Scientist: The target is the small subunit of bacterial 3-isopropylmalate dehydratase: MPTATNELVLSGRSWVFGDQVTTDDMFPGYAMRLPIADAAHEMFNASRKGWPELVQAGDIVVGGVNFGLGSSRPVALLFRELGVGCLLAENFNSLFLRNCINYGLPILAVPGISSAVTEGDELTVDVVNATVKNRSTGAFLESKPYPPFLIEILQRGGLLQRLEEDGYLRPGSTD

The starting nanobody is: DVQLQASGGGSVQAGGSLRLSCVASQNLDNSWIMGWYRQVPGSQRERVALIYRDSANYAGSVEGRFTISRDNAKNSIYLQMNNLKPEDSAVYYCRAVDRREYWGQGTQVTVSS

This is the structural model for those sequences.
Amino acid sequence: MPTATNELVLSGRSWVFGDQVTTDDMFPGYAMRLPIADAAHEMFNASRKGWPELVQAGDIVVGGVNFGLGSSRPVALLFRELGVGCLLAENFNSLFLRNCINYGLPILAVPGISSAVTEGDELTVDVVNATVKNRSTGAFLESKPYPPFLIEILQRGGLLQRLEEDGYLRPGSTD
Amino acid sequence: DVQLQASGGGSVQAGGSLRLSCVASQNLDNSWIMGWYRQVPGSQRERVALIYRDSANYAGSVEGRFTISRDNAKNSIYLQMNNLKPEDSAVYYCRAVDRREYWGQGTQVTVSS
């Protein structure tokens, strides 16, 4: 039985951020010159100091409207470095969304999510079917599924298919 | 973990009916998302029906013809398939989701024109 071998059914505890989370908030400009492993520990340093030290593998980030606005930074690599399993928000900046998919970071826009989740709630996200169940409250939300092409990119771990698990250079660089 | 066993497939003429059953190895309460999926060789598996608590959702191609139901006392879900068409021919799989997904082995449905 060929399942989606990258298992785009993801479960974890939630971290709730508000509206208008910018790429500068997620990936501060001073951190852009750092190796990915170090830059990941600077995530949200201005707004949520210490958060990278609290994140556990599989944790889910939940935002509000306009998540990911700002400049084009490889923020998805930092989330992946910390082991974040999935990003959810009311909606995402379109370039940010595409970049996350291209880097193989599961991501899903879900209308109503910001009011349906309290930080610490346990969530199950089914990216292929575009559903979210809040296992702590029983709330169930649906969104429009991605076209199959985008699902295939996520299932393969992104377009670049680099050896990121080994701590190699950022995708798209000359290494 | 959870084992799912699907049954009730078979061959029928177009316009006929079949009822699929899926039995879980343990009691799955209403907190579980249950569903039926189908796959034709060479194609992606597609969702046919999903049930969670009191809500059921269907693919547009089966709306009005198929009904998903659950019986928690029997650890079972069902798919009543009416007015079957040749394009409904596929292997049907049941699915259960809580923290992770679990799949049953498929049951073949073949609809002759």
């Amino acid at each position: 039985m060929p399942t989606a071998t990258n298992e785009l059914v993801l479960s974890g505890r939630s971290w709730v951020f508000g509206d208008q989370v910018t790429t500068d908030d997620m990936f501060p400009g001073y951190a852009m010159r750092l190796p990915i492993a170090d830059a990941a520990h600077e995530m949200f340093n201005a707004s949520r100091k210490g958060w990278p030290e609290l994140v556990q593998a599989g944790d889910i980030v939940v935002g509000g409207v306009n998540f990911g606005l700002g400049s084009s930074r490889p923020v998805a690599l930092l989330f992946r470095e910390l082991g974040v399993g999935c990003l959810l928000a009311e909606n995402f900046n379109s370039l940010f969304l595409r970049n996350c998919i291209n880097y193989g970071l599961p991501i899903l826009a879900v209308p109503g999510i910001s009011s349906a989740v309290t930080e610490g709630d346990e969530l199950t996200v089914d990216v292929v079917n575009a559903t979210v169940k809040n296992r702590s409250t029983g709330a169930f939300l649906e969104s429009k599924p991605y076209p199959p092409f985008l699902i295939e990119i996520l299932q393969r771990g992104g377009l670049l298919q680099r050896l990121e698990e080994d701590g190699y250079l950022r995708p798209g660089s000359t290494d | 973990d959870v084992q799912l066993q699907a049954s009730g497939g078979g061959s029928v003429q177009a316009g006929g009916s079949l009822r699929l059953s899926c039995v879980a190895s343990q009691n799955l309460d209403n907190s579980w998302i249950m569903g039926w999926y189908r796959q034709v060789p060479g194609s992606q598996r597609e969702r046919v029906a999903l049930i969670y608590r009191d809500s059921a959702n269907y693919a547009g191609s089966v709306e009005g013809r198929f009904t998903i139901s659950r019986d928690n006392a029997k650890n079972s879900i069902y798919l009543q398939m009416n007015n079957l068409k040749p394009e409904d021919s596929a292997v049907y799989y049941c699915r259960a989701v809580d923290r992770r997904e679990y799949w049953g082995q498929g049951t073949q449905v073949t609809v002759s024109s």

How does it sit?

Colleague: Every structure and outcome here is predicted rather than measured. Numbering is sequential along each chain, without an antibody scheme.

The nanobody lies against strands and neighboring loops. Its I33 and Y52 pack against target K133 and F140, and its L50 also meets F140. Binder Y52 and R53 hydrogen-bond to the backbone of target G138, and the backbones of binder S31, D98 and R99 bond to target K133, T124 and S11, respectively. Salt bridges join binder R47 to target E142, R95 to D126, and D98 to K133.

Scientist: What comes of L to M at position 50 with N to R at position 57?

Colleague: That variant outperforms the start in silico and becomes the template. M50 keeps the packing on target F140. N57 only grazes target E142, whereas the longer, positive R57 forms a salt bridge with it. Binder Y37 loses its packing on target N129. Either substitution, or both, could supply the gain.

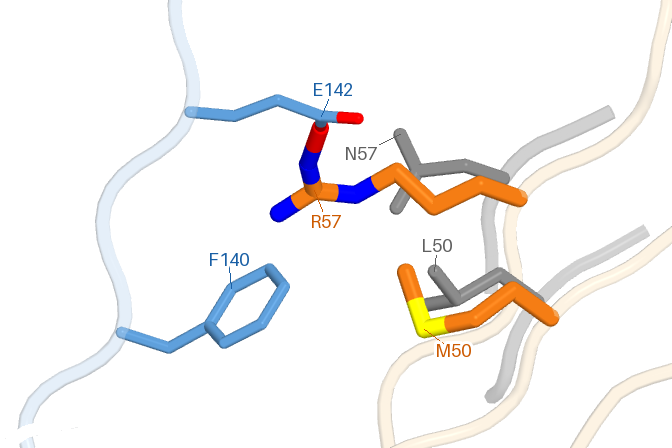
L to M at position 50 and N to R at position 57 near target F140 and E142, with old side chains gray, new ones orange and target residues blue. Each close-up shows one of several predicted models, with close polar atoms joined by dashes; the text counts only contacts that most of the models share.

Scientist: And R to H at position 99?

Colleague: It is predicted to be harmless, with no gain, so R99 stays. Histidine keeps the backbone bond to target S11 and the packing on target R135. It removes a positive charge close to R135, so that repulsion apparently costs little.

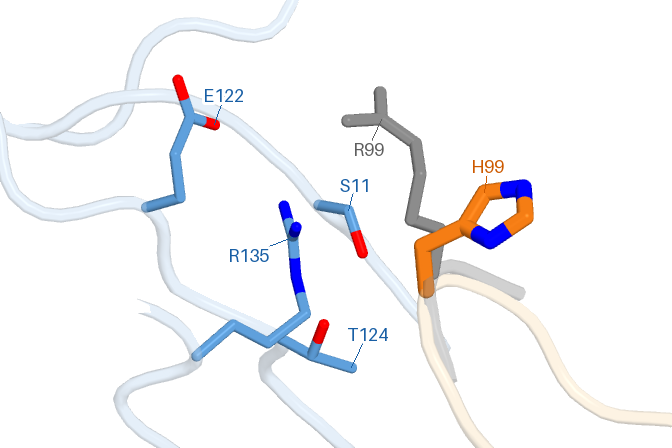
R to H at position 99, with target S11 and R135.

Scientist: What about D to R at position 98?

Colleague: The calculation strongly disfavors it. The bond to target T124 and the salt bridge with target K133 vanish, and the nanobody adopts another pose, with R98 against target S115. A positive side chain facing lysine probably destabilizes the original arrangement.

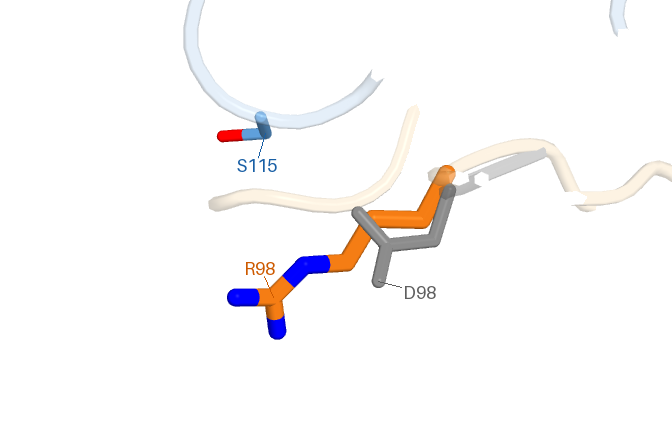
D to R at position 98, with target S115 and the old binder laid onto the new pose.

Scientist: And D to N at position 98?

Colleague: It underperforms by a wide margin in silico. Asparagine is similar in size, keeps the backbone bond to target T124 and hydrogen-bonds to target K133. Being neutral, it cannot form the salt bridge, which suggests that the negative charge itself matters.

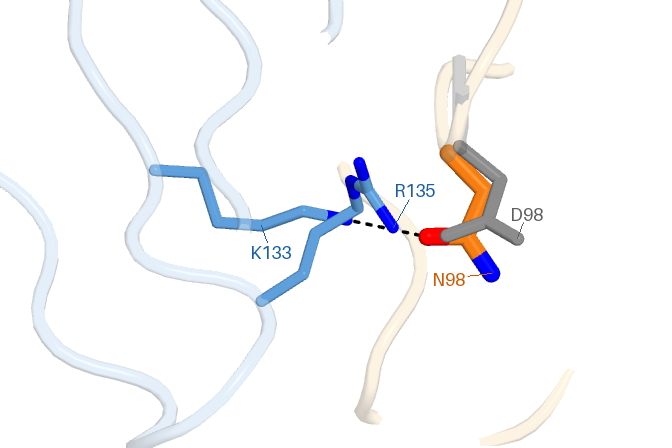
D to N at position 98, with target K133 and R135.

Scientist: How does I to M at position 33 fare?

Colleague: It is predicted to be harmful. Methionine keeps target F140 but loses K133. Binder R53 also stops packing on target G138, though binder V97 gains a backbone bond to K133. Branched isoleucine may fill this spot better than a flexible chain.

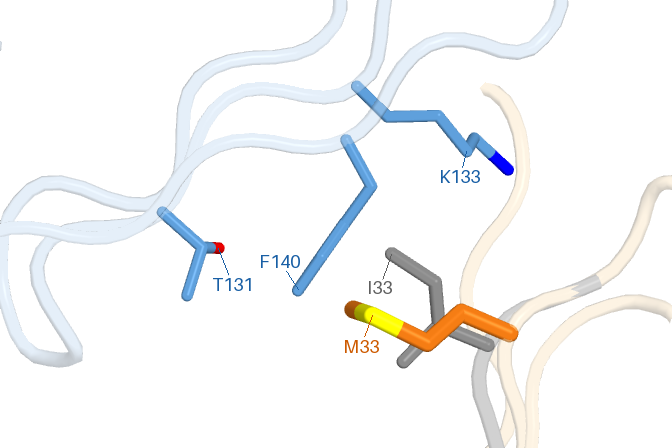
I to M at position 33, with target T131, K133 and F140.

Scientist: What does R to L at position 57 do?

Colleague: The calculation is indifferent, and the template keeps R57. Leucine gives up the salt bridge and only brushes target F140 and E142, so that bridge seems dispensable in this template.

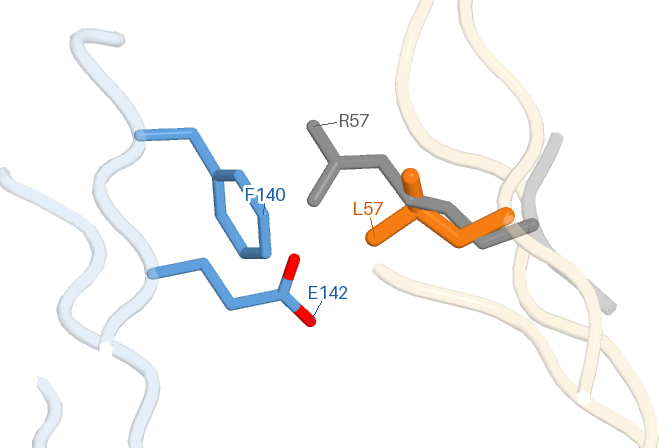
R to L at position 57, with target F140 and E142.

Scientist: And Y to E at position 52?

Colleague: It is predicted to be very harmful, and no reliable pose emerges. Tyrosine lays its ring against target K133 and F140 while bonding to the G138 backbone. Glutamate could in principle pair with the lysine, but probably cannot replace that broad surface.

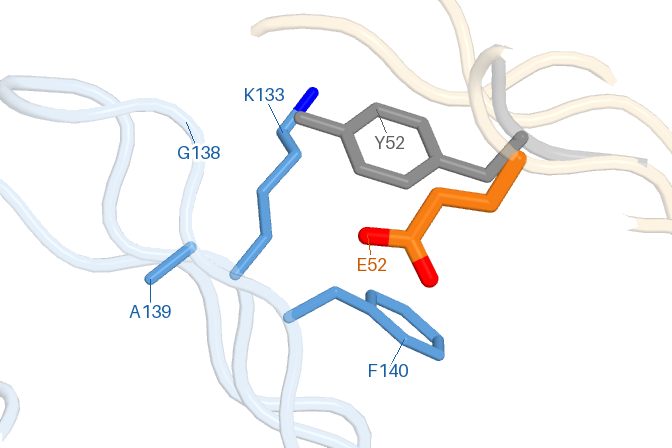
Y to E at position 52, laid onto the earlier pose, with target K133, G138 and F140.

Scientist: What about W to G at position 32?

Colleague: The variant greatly underperforms in silico. Both residues merely skim target K133, and binder V97 gains a backbone bond to it, so the contacts don't explain the loss. Tryptophan may support the shape of CDR1, which glycine would loosen.

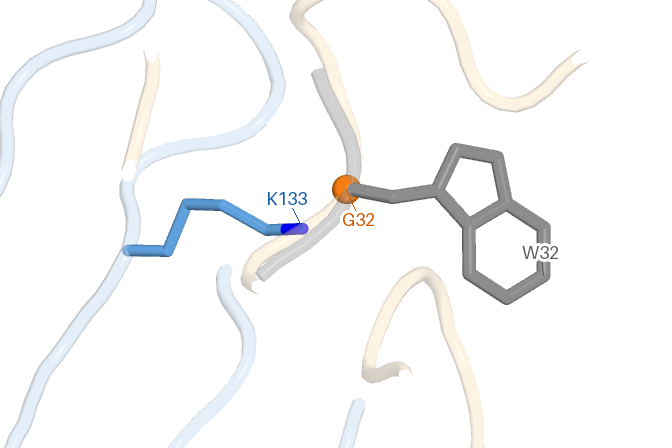
W to G at position 32, with target K133.

Scientist: And R to D at position 53?

Colleague: It is disfavored by the calculation. Arginine packs against target G138 and bonds to its backbone, while the short aspartate makes no lasting contact. The salt bridge from binder D98 to target K133 also disappears, so the damage may spread beyond CDR2.

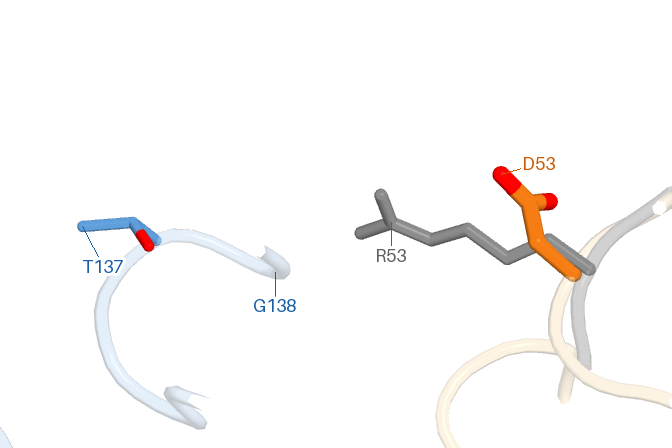
R to D at position 53, with target T137 and G138.

Scientist: How about I to F at position 33?

Colleague: The calculation heavily disfavors it. Isoleucine's packing on target K133 and F140 gives way to an uncertain placement of the nanobody. The rigid ring is presumably too bulky, and alongside the methionine result it suggests that hydrophobicity alone is insufficient.

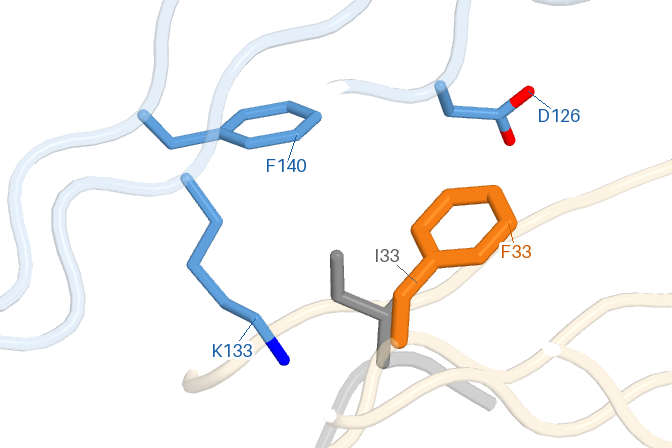
I to F at position 33, with target D126, K133 and F140.

Scientist: What about V to L at position 97?

Colleague: It is predicted to be helpful, and this variant becomes the template. Valine hardly reaches target V9, T124 and K133, whereas leucine packs against T124. Its extra carbon plausibly closes a small gap over that strand.

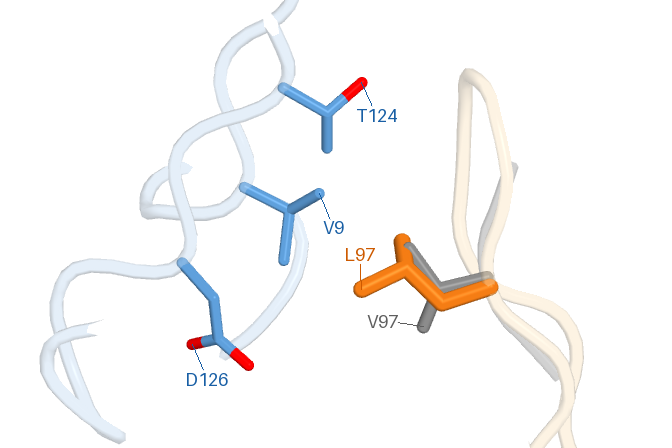
V to L at position 97, with target V9, T124 and D126.

Scientist: And Y to A at position 52 with D to L at position 98?

Colleague: The pair falls far below the new template in silico, with no dependable pose. It removes both the ring lying on target K133 and F140 and the charge paired with K133. Earlier variants suggest either loss could hurt.

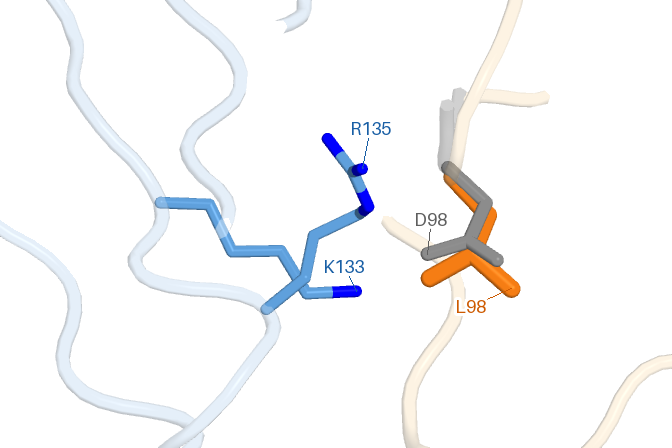
D to L at position 98, laid onto the earlier pose, with target K133 and R135.

Scientist: What of Y to F at position 52 with R to K at position 53?

Colleague: This variant underperforms in silico. F52 still rests on target K133 and F140 but lacks the hydroxyl and the bond to target G138. K53 bonds to the G138 backbone but no longer packs there. The hold on that loop seems to matter, though the two effects can't be separated.

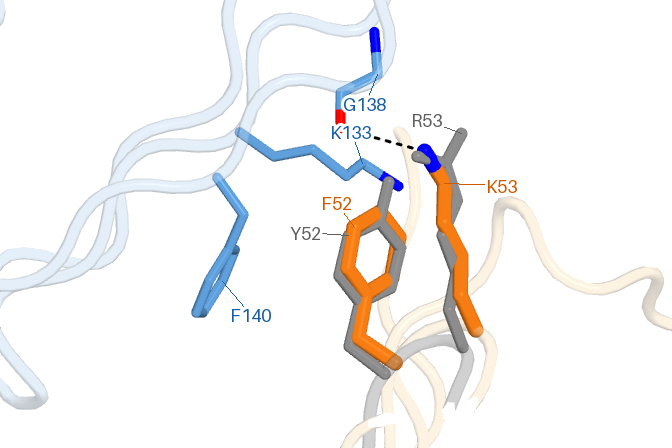
Y to F at position 52 and R to K at position 53, with target K133, G138 and F140.

Scientist: And I to Y at position 33 with Y to N at position 52?

Colleague: Together they are predicted to be very harmful, leaving the pose unresolved. Both original residues cover target K133 and F140. Enlarging one while shrinking the other probably spoils their shared fit.

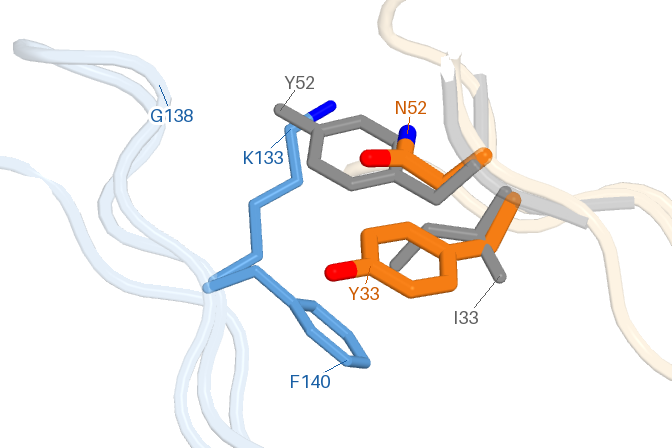
I to Y at position 33 and Y to N at position 52, laid onto the earlier pose, with target K133, G138 and F140.

Scientist: How does R to L at position 57 fare on this template?

Colleague: Here the calculation disfavors it. Leucine again trades the salt bridge with target E142 for glancing contact with F140 and E142. The template now carries L97, but the contacts don't reveal why the outcome differs.

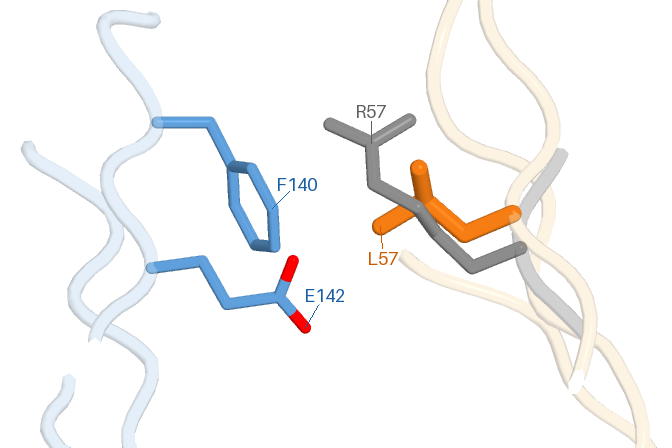
R to L at position 57, beside target F140 and E142.

Scientist: What about L to Y at position 97 with R to H at position 99?

Colleague: It badly underperforms in silico and has no trustworthy pose. In the template, L97 meets target T124, and R99 meets target S11 and R135. Since H99 alone is tolerated in the earlier template, the bulky tyrosine is the likelier cause, though it isn't isolated.

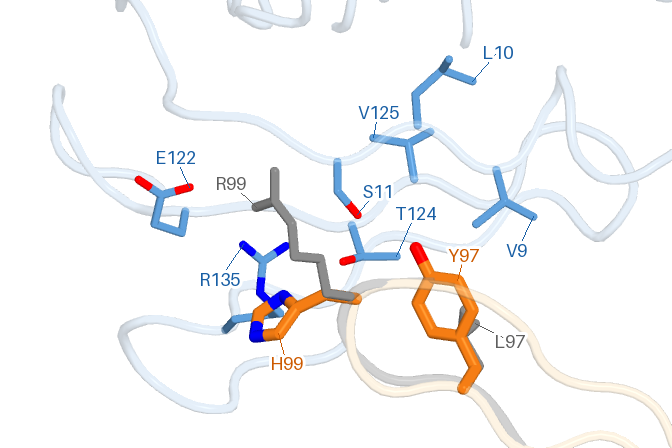
L to Y at position 97 and R to H at position 99, laid onto the earlier pose, with target S11, T124 and R135.

Scientist: And M to Y at position 50 with Y to L at position 52?

Colleague: That is strongly disfavored by the calculation, which finds no convincing placement. Both original side chains lie against target F140. Y50 may crowd it, while L52 has neither a ring nor a hydroxyl to reach target G138.

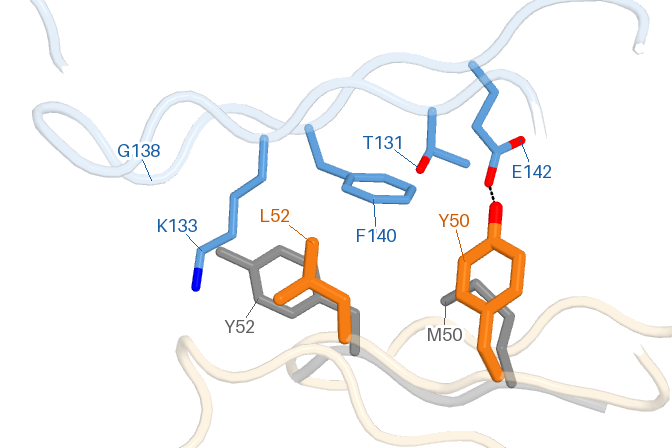
M to Y at position 50 and Y to L at position 52, with target K133, G138 and F140.

Scientist: What comes of R to Q at position 95 with L to Y at position 97?

Colleague: The combination is predicted to be severely harmful, and its pose is uncertain. Neutral glutamine cannot keep the salt bridge with target D126, and tyrosine may overfill leucine's place on target T124. Either could be responsible.

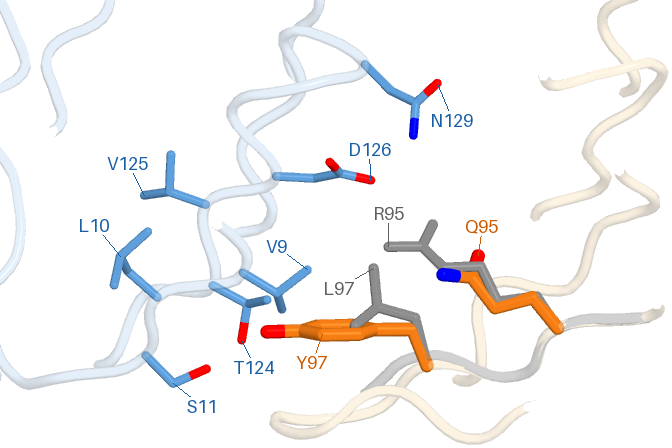
R to Q at position 95 and L to Y at position 97, laid onto the earlier pose, with target T124 and D126.

Scientist: Which design is best overall?

Colleague: The template carrying M50, R57 and L97, which outperforms the start in silico and has a confidently predicted interface: DVQLQASGGGSVQAGGSLRLSCVASQNLDNSWIMGWYRQVPGSQRERVAMIYRDSARYAGSVEGRFTISRDNAKNSIYLQMNNLKPEDSAVYYCRALDRREYWGQGTQVTVSS

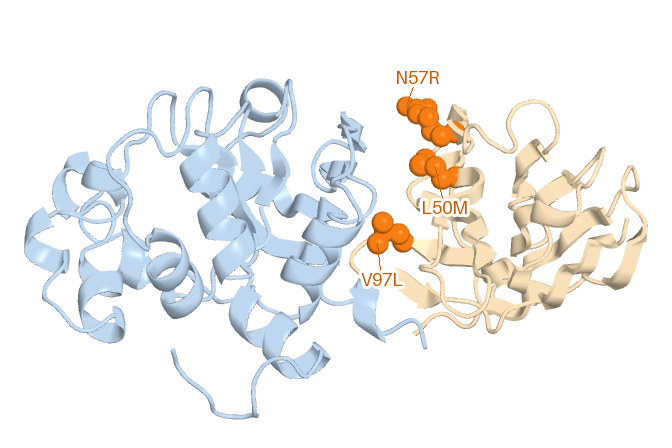
The whole final complex, with the target pale blue, the binder pale orange and side chains that differ from the start as orange spheres.

Scientist: So what does this target want from a binder?

Colleague: The predictions favor a close fit around target K133 and F140: branched isoleucine at binder position 33, tyrosine at 52, and a negative charge at 98 to pair with the lysine. Binder Y52 and R53 hold the target's G138 loop, and binder W32 is worth keeping despite its scant contact.

Around that center, they favor an aliphatic side chain such as methionine at binder position 50 and leucine at 97, on target F140 and T124 respectively. Binder arginines at 47, 57 and 95 face the acidic E142 and D126, although the benefit of R57 depends on the template and the other two are never varied alone.

The predictions argue against neutralizing or reversing binder D98, removing the ring at 52, or placing glycine at 32 or an acid at 53. Bulky aromatics also look unsuitable at 33, and possibly at 50 and 97, where the evidence comes only from paired substitutions.